The target was a WYL domain-containing protein from Planctomycetota, possibly a single domain of it: MSQATTHKRQAPSKSKRHQTPRQKLSLAMHDPDRWVCHITYQDRTGKRTTRLISPIRWAAKQRNLLALCISRGGPRQFTITGIESVELVKASDVLMGDSSVEEMGVTRHA

The starting binder was a 72-residue minibinder: SNLSPDQAISLLKSLIAYAKGQPPKVKQKIKKGIRKNWIAFVKAMAAMDEKQEKEFMRLWDELMRILNEGNQ

Co-folded model of the target and the binder:
């Protein structure tokens, strides 16, 4: 029954949801057919928004992220320091139907 | 479908020309078409050089401005 042979060590496998925000952005950047990112973003005026984005590349010596923003419908650079949270979302869930984008992109209060 | 950088830029130019003056229902159909081709645009942008990227971003902003005029 037990399994615990104490060998432990490696985190059992980093699921995409337990990776750092930068790792999640990079994963979606390299696999845009599968992943988009839902981010909480604070802009220069202090306003927080949630955005669904497809990351494209790092810019400005990796201080910025170039992405195509689904929720605002366009390419945009986001400052990395303004990205407060990142969640991976299956691209098929947000690109196959119009009705789920607004709700699926909204992070609840935890 | 796959789009080269130049094809993506040409597509935006064509959409800008078509969308101008169209009623809101046609503009909404154009928005849906952009979403259906989303991955192709992402991949095309990833393959763009700096000049193509600036032009694509300029055209995208122009198209969105047209599509959002008189939005209901």
């Amino acid at each position: 029954m037990s399994q615990a042979t104490t060998h432990k060590r490696q985190a059992p496998s980093k699921s995409k949801r337990h990776q750092t925000p930068r790792q999640k952005l990079s994963l979606a950047m390299h696999d845009p057919d599968r992943w988009v990112c839902h981010i909480t973003y604070q802009d220069r005026t202090g306003k927080r928004t949630t955005r669904l984005i497809s990351p494209i590349r790092w810019a400005a010596k990796q201080r910025n992220l170039l992405a195509l923003c689904i929720s605002r419908g366009g390419p945009r650079q986001f400052t990395i320091t303004g990205i407060e949270s990142v969640e991976l979302v299956k691209a098929s869930d947000v690109l196959m139907g119009d009705s789920s984008v607004e709700e699926m992109g909204v992070t609840r209060h935890a | 479908s796959n789009l080269s950088p130049d094809q993506a830029i040409s597509l935006l130019k064509s959409l800008i020309a078509y969308a101008k003056g169209q009623p809101p229902k046609v503009k909404q159909k154009i928005k849906k078409g952009i979403r259906k081709n989303w991955i192709a645009f992402v991949k095309a942008m990833a393959a763009m050089d700096e000049k193509q990227e600036k032009e694509f971003m300029r055209l995208w902003d122009e198209l969105m401005r047209i599509l959002n005029e008189g939005n209901q």

The site centred on target strands bearing Ser54, Ile56, Leu66, Leu68 and Pro75, with Pro32, Leu95 and the charged Asp33, Arg57 and Arg72 nearby. The binder met it with Arg35, Trp38, Ile39, Val42, Lys43 and Met45 from helix 2, and Glu53, Met57 and Trp60 from helix 3. All structures and binding changes described here were computed, not measured.

Trial 1 combined Trp38Ile/Ala46Tyr/Met64Lys. Binder Trp38 had hydrogen-bonded to target Ser54 and rested against Leu68, Cys69, Ile70 and Leu95, while Ala46 and Met64 only grazed the target. The variant was predicted to perform far worse than the starting design and was dropped. It could not be placed reliably on the target. Losing the broad indole ring was a plausible cause, though that edit was not tested alone.

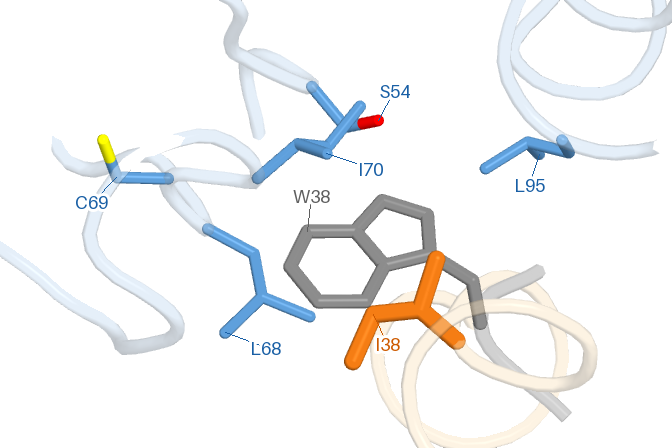
Trp38Ile laid onto the earlier pose near target Ser54, Leu68 and Leu95, with the old side chain gray, the new one orange and target residues blue. Here and below, any dashes link polar atoms that lie close in one sampled model; the text follows the consensus of the predictions, so the two can differ.

Trial 2 made Phe41Tyr/Asp61Asn/Met64Glu. Binder Phe41 and Met64 had brushed target Leu68 and Gly73, respectively, and Asp61 had no regular partner. With these edits, predicted engagement was enhanced, and the variant became the running best. The new side chains made only light contact, but binder Val42 now reached target Ile56. Placing Glu64 near the target's positive Arg72 may have helped, although no single edit could be credited.

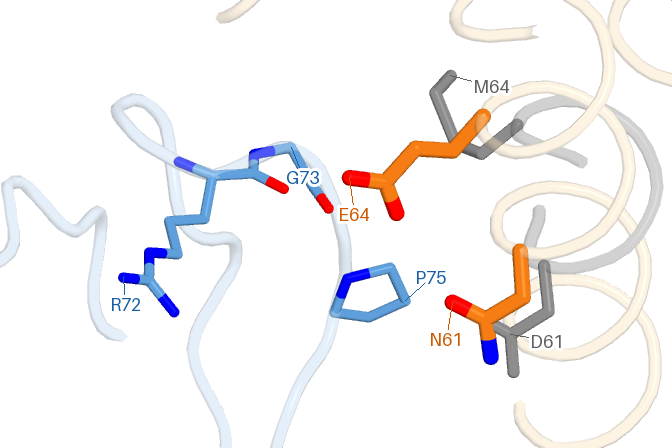
Met64Glu and Asp61Asn with target Arg72, Gly73 and Pro75.

Trial 3, Lys36Tyr, replaced a helix 2 lysine that formed a salt bridge with target Glu103. When it was introduced, the modelled complex was about as tight as the running best, which stayed in place. The tyrosine found no lasting contact, suggesting that this outlying bridge contributed little, as is common for charge pairs exposed to water.

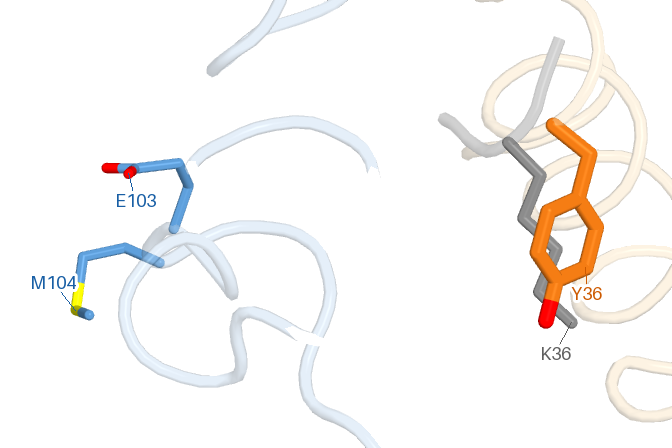
Lys36Tyr with target Glu103 and Met104.

Trial 4 brought together Ile39Arg/Val42Ile/Glu64Lys. Binder Ile39 had touched target Asp33 and Leu95, Val42 sat among target Pro32, Ser54, Ile56 and Leu68, and Glu64 skimmed target Arg72 and Gly73. Compared with the running best, predicted binding was judged far worse, and no dependable arrangement emerged. Possible causes included a charge beside nonpolar Leu95, crowding at binder position 42 and repulsion from Arg72.

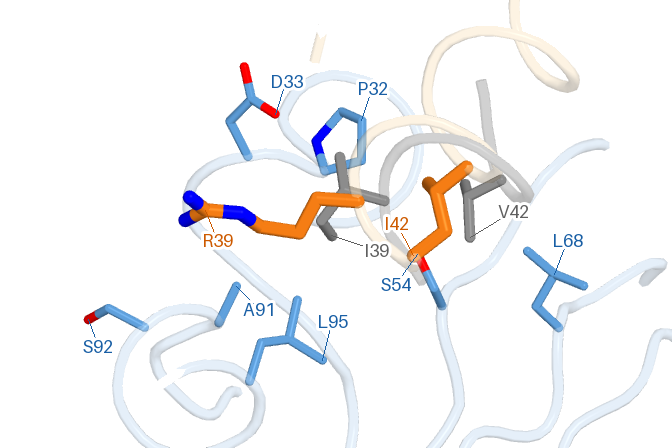
Val42Ile and Ile39Arg with target Pro32, Asp33, Ser54, Leu68 and Leu95.

Trial 5, Glu53Asp, shortened a helix 3 side chain that paired with target Arg57 and leaned on Leu66. With this edit applied, computed binding went down sharply from the running best. Aspartate kept the salt bridge, and binder Met45 gained a backbone hydrogen bond to Arg57, but position 53 no longer touched Leu66. Charge alone therefore seemed insufficient: glutamate's extra methylene probably supplied both reach and nonpolar contact.

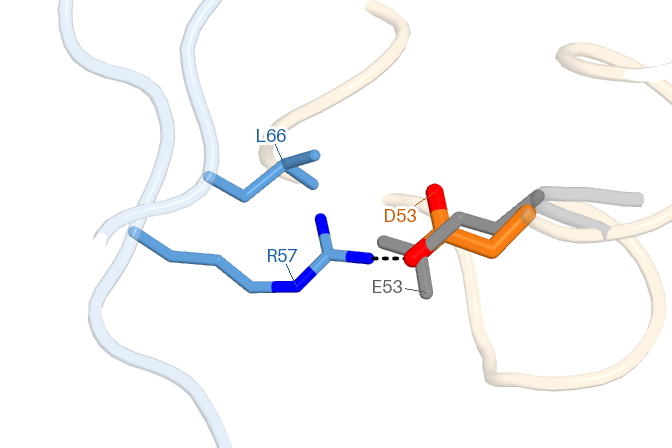
Glu53Asp with target Arg57 and Leu66.

Trial 6 tested Lys43Glu/Glu53Asp/Glu64Lys. Binder Lys43 had lain against target Pro32 and paired with Asp33, while Glu53 engaged target Arg57 and Leu66, and Glu64 lay near target Arg72. Predicted binding suffered greatly relative to the running best, and the binder's placement became uncertain. Glu53Asp had already been costly alone, and the two reversals could have added repulsion by bringing like charges together.

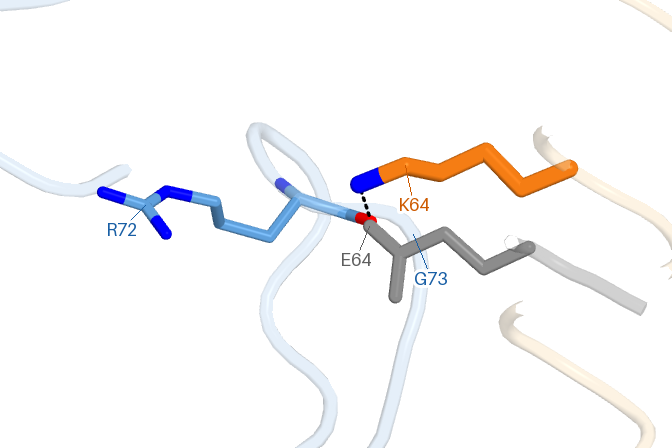
Glu64Lys with target Arg72 and Gly73.

Trial 7, Lys32Gln, neutralised a helix 2 residue in faint contact with target Glu103. Against the target, the variant was predicted to perform on par with the running best, and it was not kept. Glutamine had no consistent partner, so the charge apparently mattered little in this design.

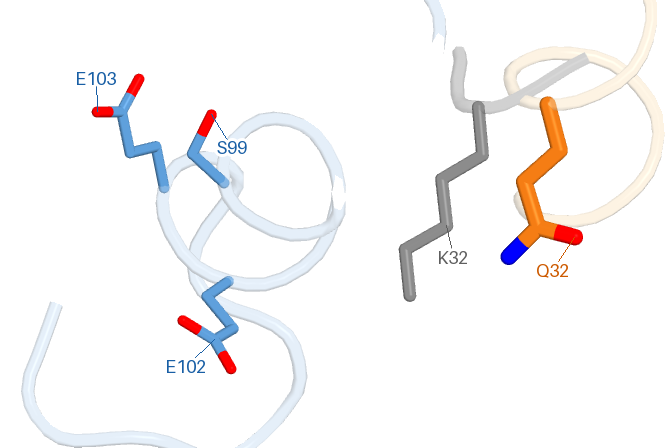
Lys32Gln with target Ser99, Glu102 and Glu103.

Trial 8 made Ile39Met, exchanging the branched side chain beside target Asp33 and Leu95 for a longer, unbranched one. Once the binder took on this edit, its engagement was expected to be severely impaired relative to the running best. Methionine still touched Leu95 but traded Asp33 for Pro32. Its flexibility may have carried a cost, although so modest a change in contacts did not explain so large a loss.

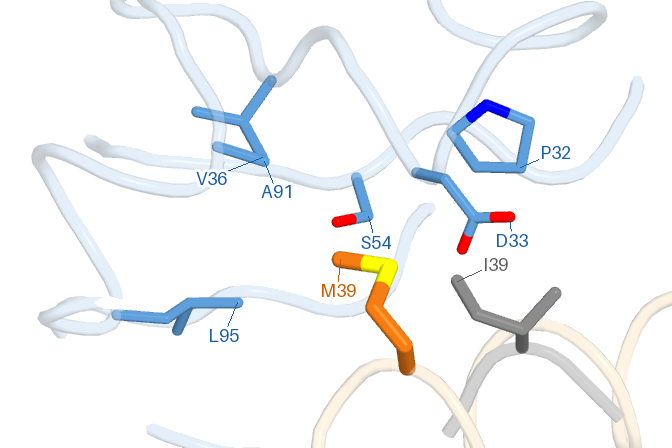
Ile39Met with target Pro32, Asp33 and Leu95.

Trial 9 combined Lys43Pro/Asn61Phe/Glu64Val. The lysine had engaged target Pro32 and Asp33, the asparagine had just reached Pro75, and the glutamate had grazed Arg72 and Gly73. When these edits were introduced, the predicted complex was far weaker than the running best, with no trustworthy geometry. Proline could not form the salt bridge and, lacking a backbone amide hydrogen, may have distorted helix 2. Its share of the loss remained unknown.

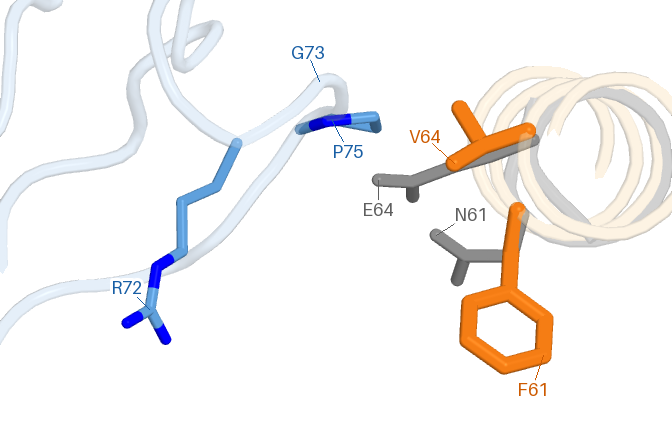
Asn61Phe and Glu64Val laid onto the earlier pose, with target Arg72, Gly73 and Pro75.

Trial 10 made Trp38Met/Glu53Ala/Glu64Asp. These edits replaced the ring beside target Ser54 and Leu68 and the partner of Arg57 and Leu66, and shortened the acid near Arg72. Set against the running best, the variant's computed binding was judged far worse. Its contacts could not be assigned with confidence, but methionine probably could not stand in for the indole's flat surface and hydrogen-bond donor, and alanine offered no charge.

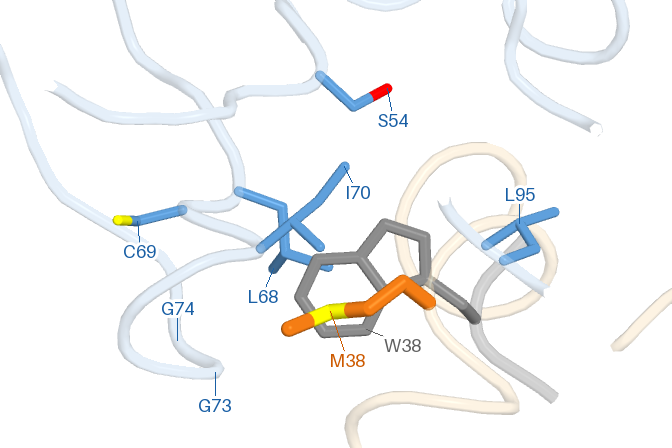
Trp38Met with target Ser54, Leu68, Ile70, Gly73 and Leu95.

Trial 11, Trp38Met/Glu53Ala/Met57Lys, repeated two of those edits and also changed binder Met57, which had rested on target Leu66 and Pro75. With this set applied, binding was predicted to fall far below the running best. Again no reliable placement emerged. Lysine may have been unwelcome on that nonpolar patch, but the similar results of trials 10 and 11 pointed toward their shared edits, without separating the two.

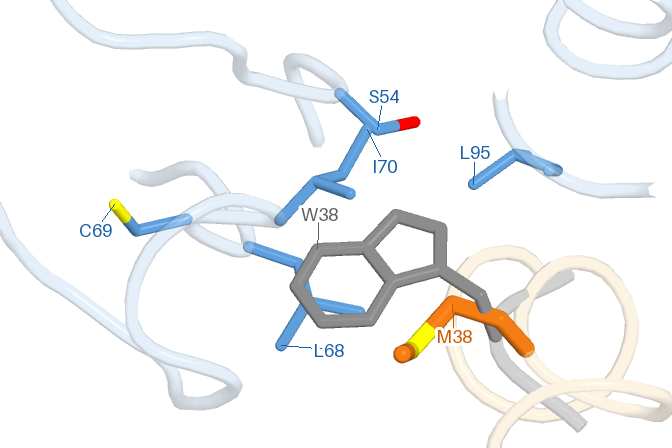
Trp38Met with target Ser54, Leu68, Cys69, Ile70 and Leu95.

Trial 12, Met45Asp, put an acid where the binder had covered target Ile56, Leu66 and Pro75. Here predicted binding suffered in comparison with the running best. Aspartate kept the Ile56 contact and made both a salt bridge and a backbone hydrogen bond with target Arg57, while binder Glu64 gained a bridge to target Arg72. These polar gains apparently did not repay the lost contact with Leu66 and Pro75, perhaps because charged groups must shed water to pair.

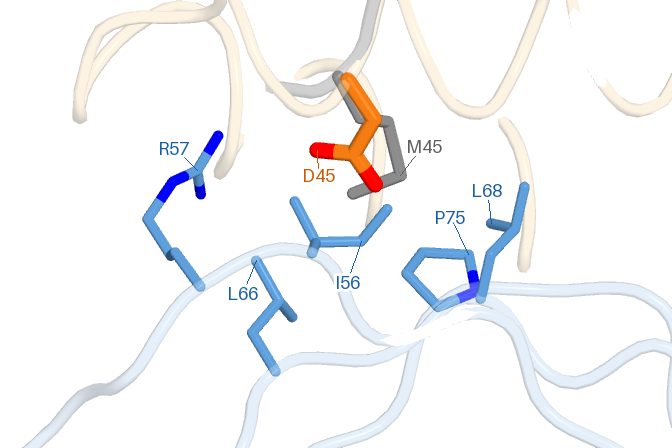
Met45Asp with target Ile56, Arg57, Leu66 and Pro75.

Trial 13 tested Ile39Ala/Trp60Phe/Glu64Met. Binder Trp60 had lain over target Leu68, Gly74 and Pro75, with the isoleucine against Asp33 and Leu95 and the glutamate near Arg72 and Gly73. The variant was predicted to perform worse than the running best. The binder shifted: its alanine touched Pro32 and Asp33 but not Leu95, its phenylalanine and methionine both met Gly73, and its Val42 lost target Ile56. Shrinking position 39 may have removed a support, though the three effects were entangled.

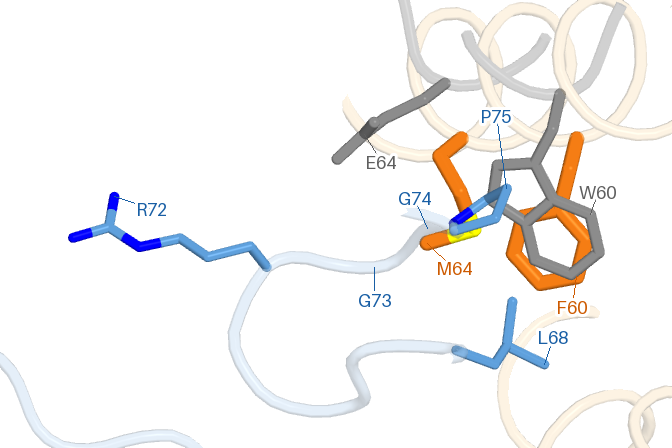
Trp60Phe and Glu64Met with target Leu68, Arg72, Gly73, Gly74 and Pro75.

Trial 14 made Trp60Phe alone, changing only the ring over target Leu68, Gly74 and Pro75. With this edit, predicted engagement was enhanced, and it joined the trial 2 edits in a new running best. Phenylalanine kept those contacts and added Gly73, while binder Asn61 settled against Pro75 and binder Met45 lost touch with it. The smaller ring probably fitted more closely against the exposed glycine backbone. This also suggested that the loss in trial 13 involved the accompanying edits.

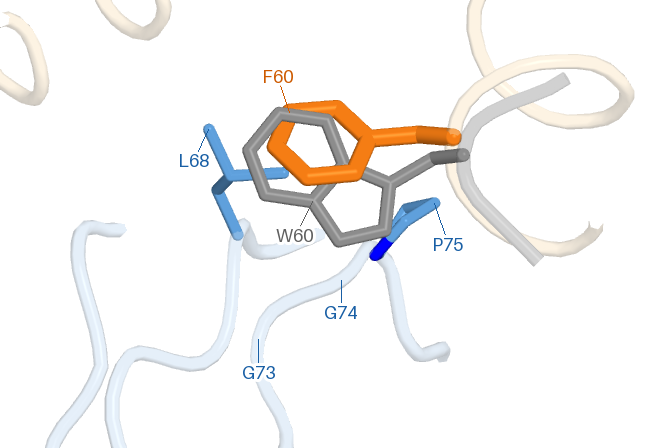
Trp60Phe with target Leu68, Gly73, Gly74 and Pro75.

Trial 15, Lys43Tyr, replaced the lysine that lay along target Pro32 and bridged to Asp33. When it was introduced, the modelled complex was weaker than the new running best. Tyrosine touched both residues and hydrogen-bonded to Asp33. Elsewhere, binder Met45 regained target Pro75 and a backbone hydrogen bond to Arg57, while binder Asn61 lost Pro75. A neutral hydrogen bond seemed an incomplete substitute for the charge pair.

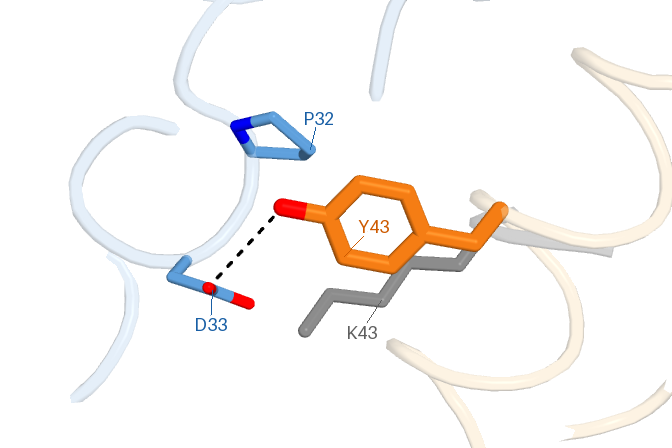
Lys43Tyr with target Pro32 and Asp33.

Trial 16 combined Val42His/Glu64Thr/Asn68Tyr. In the running best, binder Val42 nestled among target Pro32, Ser54, Ile56 and Leu68, Glu64 formed a salt bridge with target Arg72, and binder Asn68 had no stable contact. The variant's predicted binding was judged worse. Histidine hydrogen-bonded to the backbone of target Met29 and Pro55 but lost Leu68. Threonine bonded to the Gly73 backbone in place of the bridge, and tyrosine only brushed Arg72. The lost packing and charge pairing may have outweighed the new bonds.

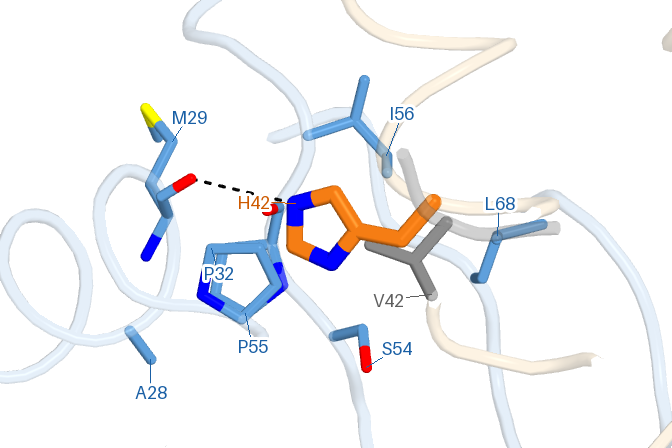
Val42His with target Met29, Pro32, Ser54, Pro55, Ile56 and Leu68.

Trial 17 made Val42Glu/Lys43Asn/Phe56Trp, changing that same valine, the lysine paired with target Asp33, and a helix 3 ring that skimmed target Leu68. Predicted binding suffered heavily against the running best, and no credible bound arrangement was found. An acid in largely nonpolar surroundings and the missing salt bridge were both plausible causes, and the larger ring could also have contributed.

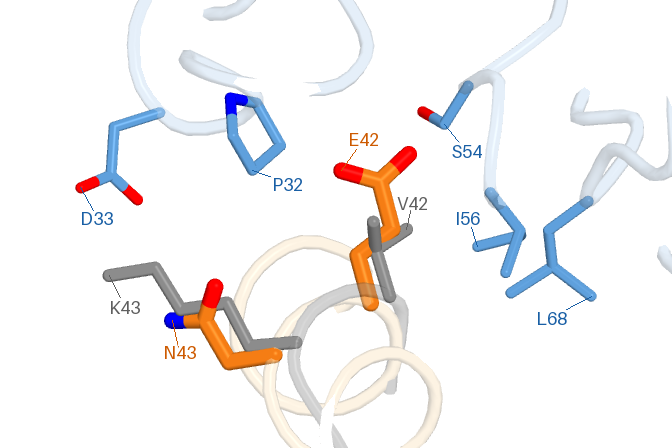
Val42Glu and Lys43Asn laid onto the earlier pose, with target Pro32, Asp33, Ser54, Ile56 and Leu68.

The best design overall came from trial 14, carried Phe41Tyr/Trp60Phe/Asp61Asn/Met64Glu, and was predicted to bind far better than the start, with a confidently modelled interface: SNLSPDQAISLLKSLIAYAKGQPPKVKQKIKKGIRKNWIAYVKAMAAMDEKQEKEFMRLFNELERILNEGNQ

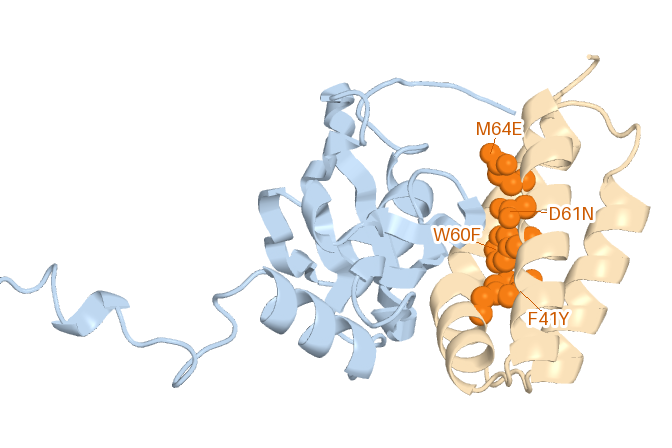
The whole final complex, with the target pale blue, the binder pale orange and side chains that differ from the start as orange spheres.

Against this target, the predictions favored a nonpolar face on binder helix 2: tryptophan at 38 to span target Leu68 and Leu95 and bond to Ser54, isoleucine at 39, compact valine at 42, and methionine at 45 over target Ile56 and Leu66. On helix 3 they favored methionine at 57 and phenylalanine over tryptophan at 60, against the target's Gly73 to Pro75 stretch. Around this core they preferred complementary charges, with binder Lys43, Glu53 and Glu64 facing target Asp33, Arg57 and Arg72, respectively. The evidence for positions 38, 42, 57 and 64 came only from combined edits and was less certain.

Binder positions 32 and 36 each tolerated a neutral replacement. The changes to avoid, by these predictions, were shortening Glu53, swapping Ile39 for methionine, removing the charge at 43, and giving up nonpolar packing in the core, even in exchange for new hydrogen bonds or salt bridges.